A helical minibinder on a YcfL family protein

The surface our binder covers belongs to a YcfL family protein from Ferrimonas. It is mostly strands, rich in valine, isoleucine and threonine, together with nearby loops and a short helical stretch bearing two aspartates. The binder, 93 residues long, meets it with its second and third helices and the loop between them.

The target sequence, possibly just one domain, is: MRALILGLLLVIGGCSSQTAGIAVRSDTTEVRVDSYAVADDITLAEVKQRNVGGMLQGSALIISTTSTDRYWQYKFTFFDVEGFPIEVDSSNWVPLNLHGGEQRALQATANNAGAISFELVVRPATDE

We start from this binder: SEALEELRRAFKEMQEALEELRRRARERGEEEEGGASYFLKEFPYIKRPYAILALSDAMWRYVLRSPKFTPEERERMRRALERVERAYERVRQ

Predicted complex (target, then binder):
């Protein structure tokens, strides 16, 4: 009986293992908070984009708002003029270790000239 | 606590100073690049004193890096940061 109850609790916890963190889009200039726990420990600012060699380059500043070292991962996703994501299969989560109070510029360049905007998502790193 | 309220007030005043500096820049015809609006939002989820200090430092560094602000405007923001720093030190006591 207790093993079944523990198993059910773990399943419920497992359903939240892909909890989004915080995100920003270059076209709205707003930070979206999908997890208040993440937003208590980091924020995103200074969202910019430019064309470099005919490709869209996106950047944002990540700011650690906690005094302890933390492990994050981030992903850039680029979008075309119709709002469809581009290069989805090659878009990967990049690990990021931030020291307490650290500010770091995150950057990515699209590999497709059709990109006109981006989204940056930051979430806690997984154990894998 | 009274010290924590002073810290939040200092942060709010710094945000108001940045908004005023942005308004003056617009009146001079300076184009807005993305970035500054991210510091002017309500932060109901930021409760820790250290987070307020970290955001204030980021705000000042934004002003320092932006060529559109005058030396006098940068100094105004530096003084605003100093008020936050003093309030933060009182919270730590």
């Amino acid at each position: 009986m207790r093993a079944l109850i523990l198993g059910l609790l773990l399943v419920i916890g497992g359903c939240s293992s892909q909890t989004a963190g915080i995100a920003v889009r270059s076209d709205t200039t707003e930070v979206r908070v999908d997890s208040y726990a993440v937003a208590d420990d980091i924020t995103l600012a200074e969202v910019k984009q430019r064309n470099v060699g005919g490709m869209l380059q996106g950047s944002a500043l990540i700011i650690s708002t906690t005094s302890t070292d933390r492990y994050w991962q981030y992903k850039f996703t680029f979008f075309d003029v119709e709002g469809f994501p581009i290069e989805v299969d090659s878009s990967n989560w990049v690990p990021l270790n931030l020291h307490g109070g650290e500010q770091r510029a995150l950057q990515a360049t699209a590999n497709n000239a059709g990109a006109i905007s981006f989204e940056l998502v930051v979430r806690p790193a997984t154990d894998e | 606590s009274e010290a924590l309220e002073e810290l939040r007030r200092a942060f709010k005043e710094m945000q108001e100073a940045l908004e005023e500096l942005r308004r003056r820049a617009r009146e001079r015809g300076e184009e807005e690049e993305g970035g500054a609006s991210y510091f002017l939002k309500e932060f109901p989820y930021i409760k820790r004193p250290y987070a307020i200090l970290a955001l204030s430092d980021a705000m000042w560094r934004y002003v320092l890096r932006s060529p559109k602000f005058t030396p006098e405007e940068r100094e105004r923001m530096r003084r605003a940061l100093e008020r936050v720093e003093r309030a933060y030190e009182r919270v730590r006591q």

The structures here are all computed, so every effect on binding is a prediction rather than a measurement. At each step a script makes one or more swaps in the binder, and we compare the result with the working design, the best one so far.

We begin in the connecting loop with Arg48Lys, which ranks higher than the start. Arginine hydrogen-bonds to the backbone of target Asp40 and Thr65, packs against Asp40 and Thr66, and forms a salt bridge with Asp41. Lysine keeps only the Asp40 packing and the salt bridge, while binder Phe43 gains a contact with target Val31. A positive charge suits this acidic patch, but the contacts don't explain why lysine does better. We keep it.

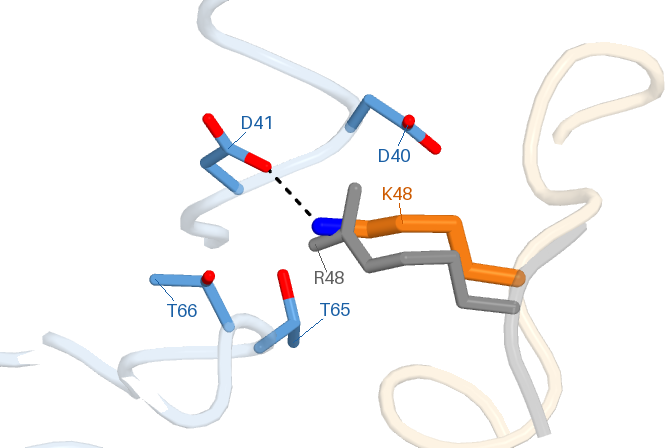
Arg48Lys beside target Asp40, Asp41, Thr65 and Thr66, with the old side chain gray, the new one orange and the target's residues blue. Here and below, any dashes link polar atoms that lie close in one sampled model; the text goes by what most predictions agree on, which may be fewer bonds.

Next come Gly35Asn in helix 2 and Leu55Met in helix 3, and computed binding goes down sharply. Gly35 only grazes target Gln49, whereas Leu55 rests on target Thr43 and Thr65. The variant has no reliable pose, so we cannot see what the new side chains do or blame either one.

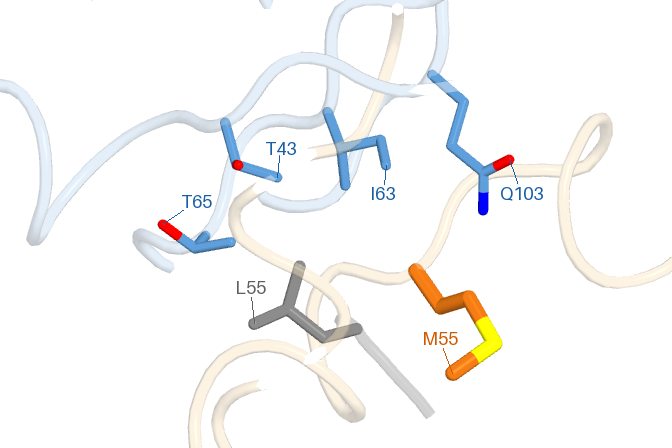
Leu55Met overlaid on the earlier pose, near target Thr43, Ile63, Thr65 and Gln103.

With Lys48Arg in the loop and Leu55Arg and Arg65Lys in helix 3, the design scores far below the working one. No dependable pose emerges. Positions 48 and 65 stay positive, as their salt bridges to target Asp41 and Glu46 require. My suspicion falls on position 55, where a charge replaces a leucine packed against threonines, though this step cannot prove it.

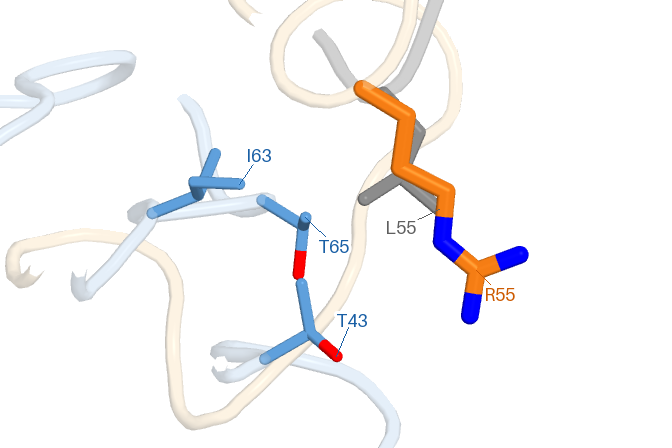
Leu55Arg overlaid on the earlier pose, near target Thr43, Ile63 and Thr65.

Pairing Gly35Asn with Glu42Gln, both in helix 2, leaves the score about level. Glu42 has no lasting contact, but the neutral glutamine packs on target Val31 and Thr43 and hydrogen-bonds to the backbone of Ala39 and Ile42. Asn35 finds no stable partner, and binder Phe43 loses Val31. New contacts need not mean a net gain, and the working design stays.

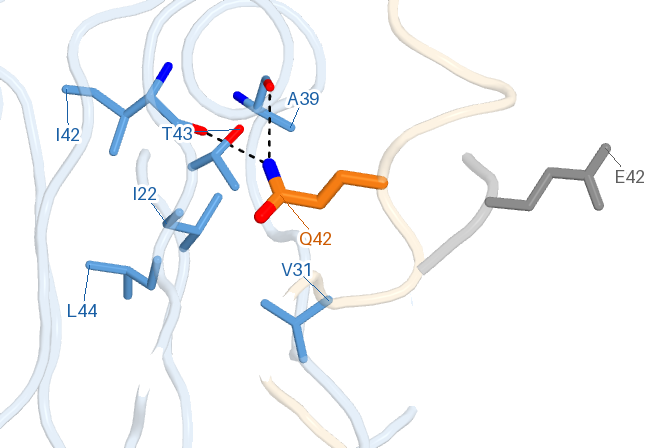
Glu42Gln, with the old binder overlaid on the new pose, near target Val31, Ala39, Ile42 and Thr43.

Now take Tyr38Trp in helix 2 and Tyr50Met in helix 3. Together they are expected to reduce affinity greatly, and the binder cannot be placed with confidence. Tyr38 only brushes target Ala45 and Glu46 here. Tyr50, though, lies against target Thr65, Thr66, Ser67 and Gly101, and hydrogen-bonds to the Gly101 backbone. Methionine has neither ring nor hydroxyl, which may be the costlier change.

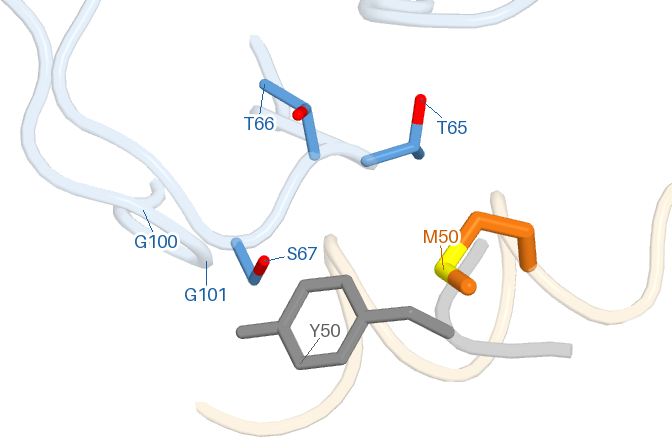
Tyr50Met overlaid on the earlier pose, near target Thr65, Thr66, Ser67 and Gly101.

Phe39Tyr in helix 2, with Lys48Tyr in the loop, is far inferior by the score and yields no trustworthy pose. The first swap adds a polar hydroxyl to a ring packed on target Ala45. The second removes the charge that pairs with target Asp41. Either could hurt.

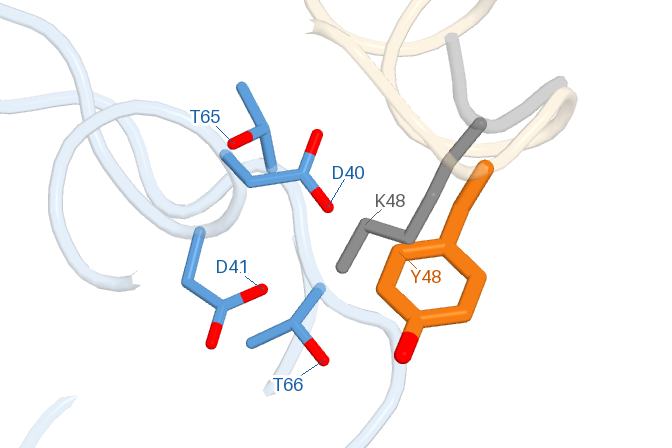
Lys48Tyr overlaid on the earlier pose, near target Asp40, Asp41, Thr65 and Thr66.

The next step is Leu55Met alone, and it ranks much lower. Leucine's packing on target Thr43 and Thr65 gives way to an uncertain pose. Methionine is also hydrophobic, but longer and more flexible, and perhaps fits poorly in this particular arrangement. This swap would be enough to account for the earlier drop alongside Gly35Asn.

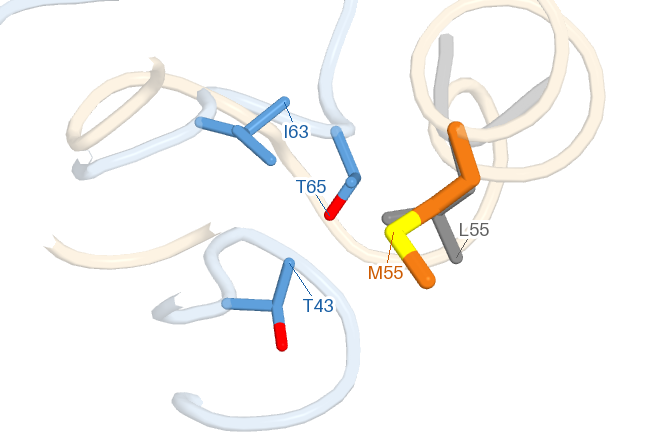
Leu55Met overlaid on the earlier pose, beside target Thr43, Ile63 and Thr65.

When we combine Glu33Pro in the loop before helix 2, Phe39Tyr within it and Ala58Val in helix 3, computed binding falls steeply. Glu33 hardly reaches the target's Lys48, while Phe39 and Ala58 pack on target Ala45 and Ile63. Proline restricts the backbone, and the other two swaps add bulk at existing contacts. Without a credible pose, we cannot separate these possibilities.

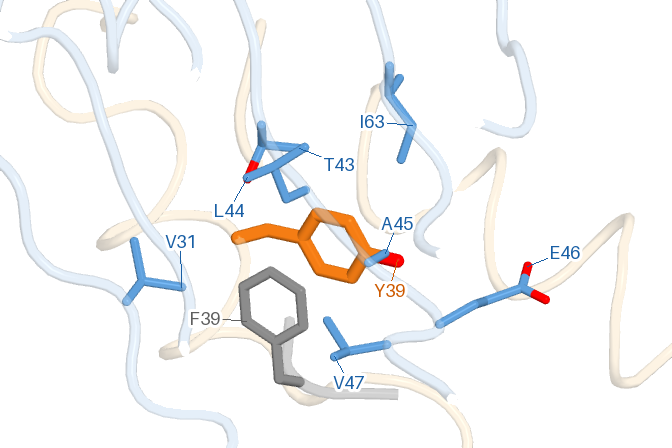
Phe39Tyr overlaid on the earlier pose, near target Thr43, Ala45, Glu46 and Ile63.

Gly35Asn, this time with Arg61Asn in helix 3, scores above the working design. Where glycine scarcely met the target, Asn35 hydrogen-bonds to the backbone of target Ser26 and packs on Thr29. Position 61 trades packing on target Gln103 for a hydrogen bond to it, and binder Lys48 trades packing on target Asp40 for a second salt bridge. Short amides plausibly suit these polar partners. Both swaps go forward, with neither credited alone.

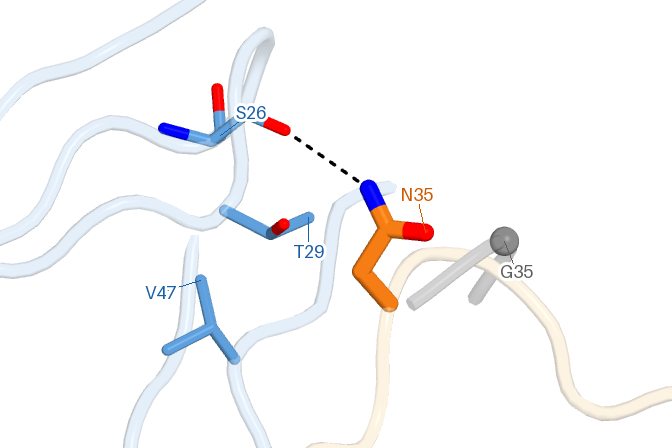
Gly35Asn, with the old binder overlaid on the new pose, near target Ser26, Thr29 and Val47.

Then we try Phe43Ile in helix 2, Lys48Tyr in the loop and Arg65Asn in helix 3, a set expected to reduce affinity severely. The pose becomes unreliable. Phe43 has no persistent contact to lose, but the other swaps remove the charges facing target Asp40, Asp41 and Glu46, which seems the likelier cause.

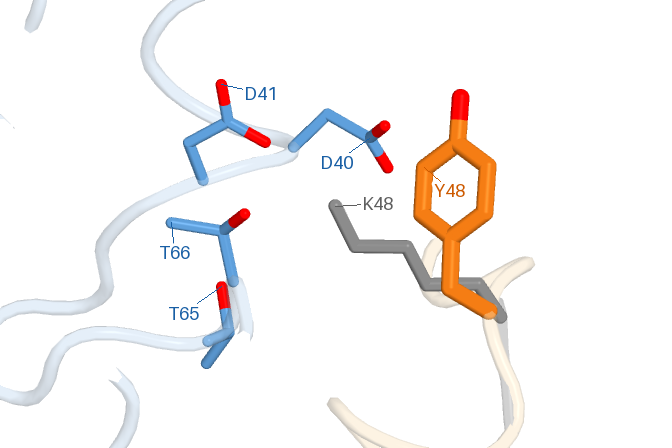
Lys48Tyr overlaid on the earlier pose, facing target Asp40, Asp41, Thr65 and Thr66.

Two swaps in helix 3, Ala58His and Asn61Gln, rank far lower and leave the binder's placement unresolved. Ala58 sits against target Ile63, where a histidine ring may find too little room. Glutamine keeps the amide that bonds to target Gln103, but on a longer arm.

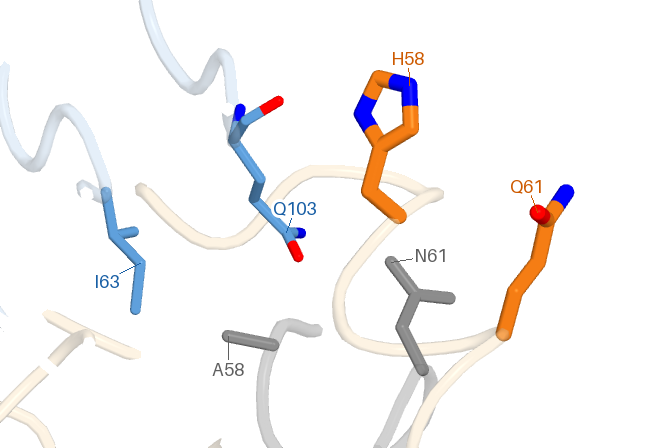
Ala58His and Asn61Gln overlaid on the earlier pose, near target Ile63 and Gln103.

For Glu33Leu in its loop, Tyr38His in helix 2 and Ala58Val in helix 3, computed binding goes down a long way, with no convincing pose. Glu33 is still marginal, but Tyr38 by now packs on and hydrogen-bonds to target Glu46, which the shorter histidine may not reach. Valine could again crowd target Ile63, although it never appears alone.

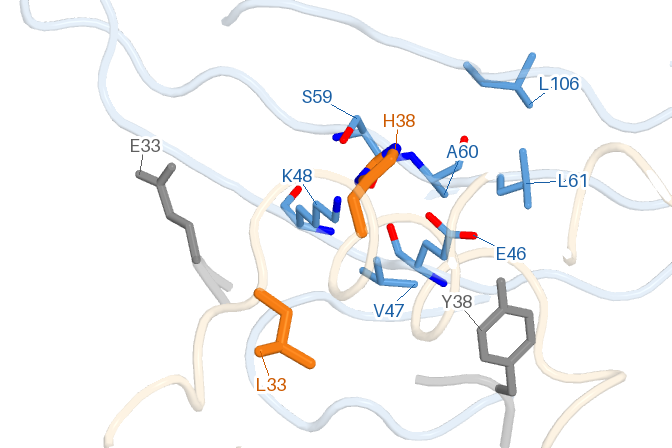
Tyr38His and Glu33Leu overlaid on the earlier pose, near target Glu46, Val47, Lys48 and Leu61.

Our next variant has Glu42Gln in helix 2, Ile46Ala in the connecting loop and Asn61Arg in helix 3. It is superior by the score, and the pose shifts. Gln42 packs on target Val31 and Thr43 and hydrogen-bonds to the Leu44 backbone, where glutamate held nothing steadily. Ala46, replacing an isoleucine with no regular contact, just grazes target Asp40, and Arg61 gives up the hydrogen bond to target Gln103.

Meanwhile binder Tyr38 settles onto target Val24, Thr29 and Val47, as binder Asp57, Ala58 and Tyr62 lose their contacts with target Gln103, Ile63 and Glu46. Better seating of helix 2 may outweigh those losses. Since Glu42Gln brought no gain in its earlier pairing, the credit belongs to the set, and all three stay.

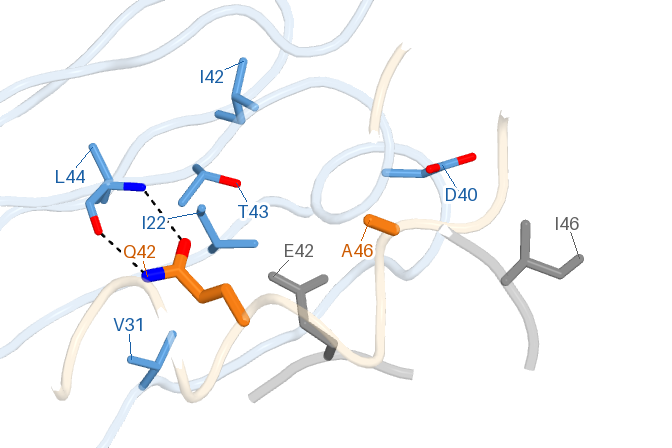
Glu42Gln and Ile46Ala, near target Val31, Asp40, Thr43 and Leu44.

Leu53Ala and Leu55Met, both in helix 3, are expected to enhance affinity. Position 53 has no consistent target contact before or after, and Met55 keeps target Thr43 but lets go of Thr65. Elsewhere, binder Asn35 gains packing and a backbone hydrogen bond at target Glu46, Phe39 reaches target Thr43, and Lys41 loses its packing on target Thr29. So the methionine that cost so much earlier is accommodated here, perhaps thanks to the shifted pose or the smaller residue at 53. The pair joins the working design.

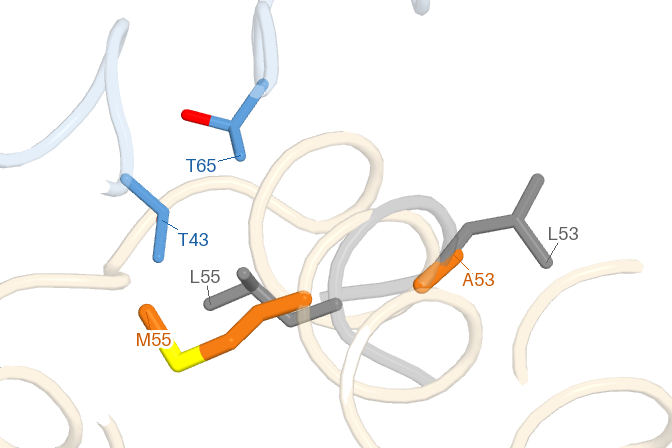
Leu55Met and Leu53Ala, with target Thr43 and Thr65.

Tyr38Pro, by itself in helix 2, scores below that design. Tyrosine packs on target Val24, Thr29 and Val47 and hydrogen-bonds to the Arg25 backbone; proline touches only Val24 and Glu30. Binder Asn35 also moves from target Glu46 and Val47 to Arg25 and Ser26. The lost ring and hydroxyl probably matter, and proline may strain the helix too.

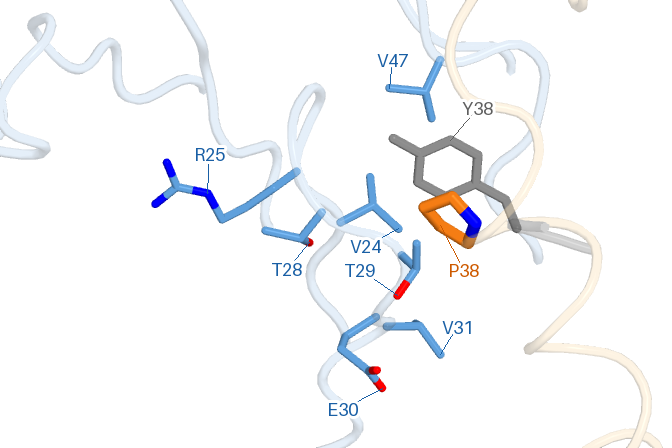
Tyr38Pro among target Val24, Arg25, Thr29, Glu30 and Val47.

Put Lys41Phe in helix 2 together with Lys48Val in the loop, and the design ranks much lower, without a secure pose. Lys41 hydrogen-bonds to target Thr29 and packs on Val31. Lys48 now bridges both target aspartates, bonds to the backbone of Asp40 and Thr65, and packs on Asp40 and Thr66. Nonpolar side chains cannot supply those salt bridges or side-chain hydrogen bonds, a likely reason for the drop.

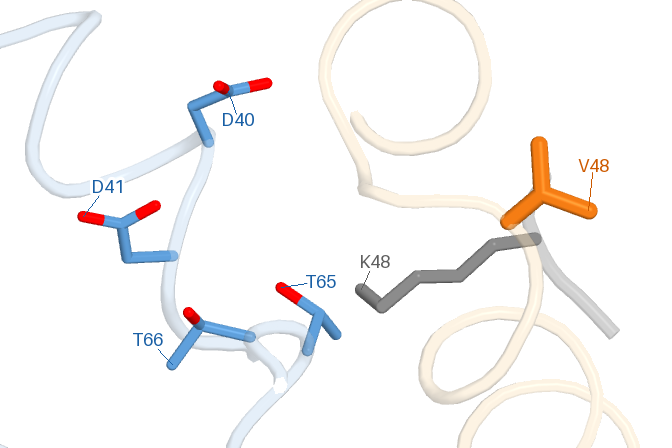
Lys48Val beside target Asp40, Asp41, Thr65 and Thr66.

The combination of Asn35Thr and Gln42Val in helix 2 with Ala51His in helix 3 is greatly inferior by the score. Its pose is undetermined. The first two remove amides that bond to the target backbone, at Glu46 and Val47 for Asn35 and at Leu44 for Gln42. The third puts a ring where alanine fits against target Asp40 and Thr65, possibly crowding them.

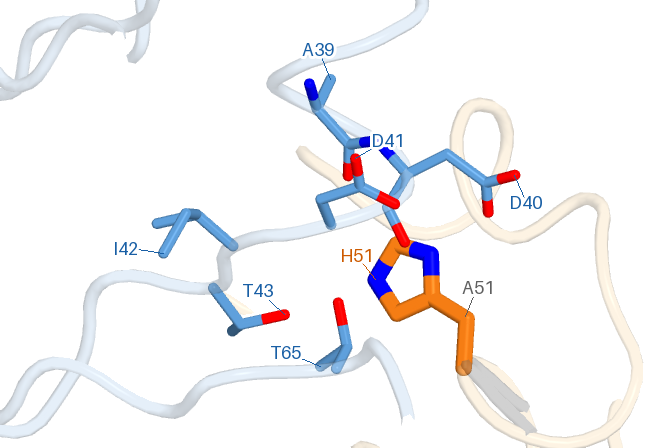
Ala51His overlaid on the earlier pose, near target Asp40, Asp41, Thr43 and Thr65.

With Tyr38Asn in helix 2, Lys48Ser in the loop and Tyr50Asp in helix 3, computed binding goes down heavily and no pose is well supported. The rings covering target Val24 and Val47 and the target's Thr65 loop are both gone. So is the charge facing target Asp40 and Asp41, and the new aspartate could add repulsion.

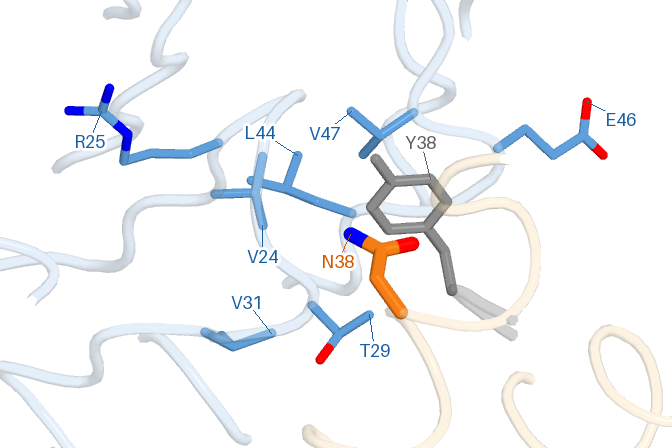
Tyr38Asn near target Val24, Arg25, Thr29 and Val47.

The best design overall is therefore the one from the Leu53Ala and Leu55Met step, which also carries Gly35Asn, Glu42Gln, Ile46Ala and Arg48Lys. It ranks far higher than the start and has a confidently predicted interface, in which binder Ala58 and Tyr62 again contact target Ile63 and Glu46.

Its sequence is: SEALEELRRAFKEMQEALEELRRRARERGEEEEGNASYFLKQFPYAKKPYAIAAMSDAMWRYVLRSPKFTPEERERMRRALERVERAYERVRQ

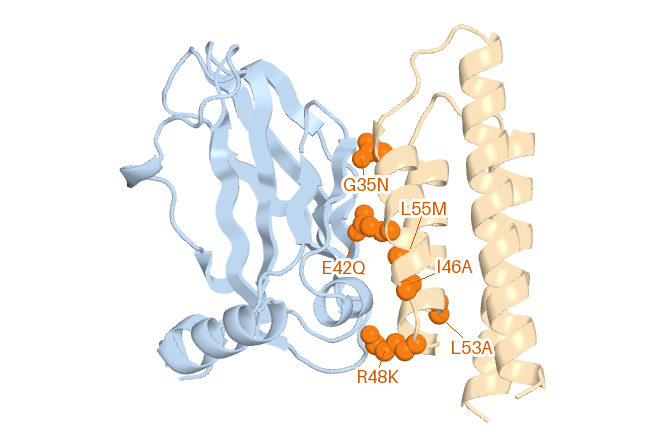
The final complex, with the target pale blue, the binder pale orange and side chains that differ from the start as orange spheres.

So what does this target want? The predictions favor positive charges facing its acids: lysine at binder position 48 for target Asp40 and Asp41, and arginine at 65 for target Glu46. They favor tyrosine at 38 over the target's valines and at 50 along its Thr65 loop. Helix 2 adds hydrogen bonds from amides at 35 and 42 and lysine at 41, and packing from Phe39 and Tyr45, the latter lying on target Val33, Tyr36 and Ala39 and never varied. Along helix 3, the favored pattern is alanine at 51 and 58 with a hydrophobic residue at 55, leucine or methionine depending on the rest of the design.

The predictions argue against proline at 38 and, less directly because those swaps come in groups, against neutralizing 48, removing the tyrosine rings or enlarging the contact alanines.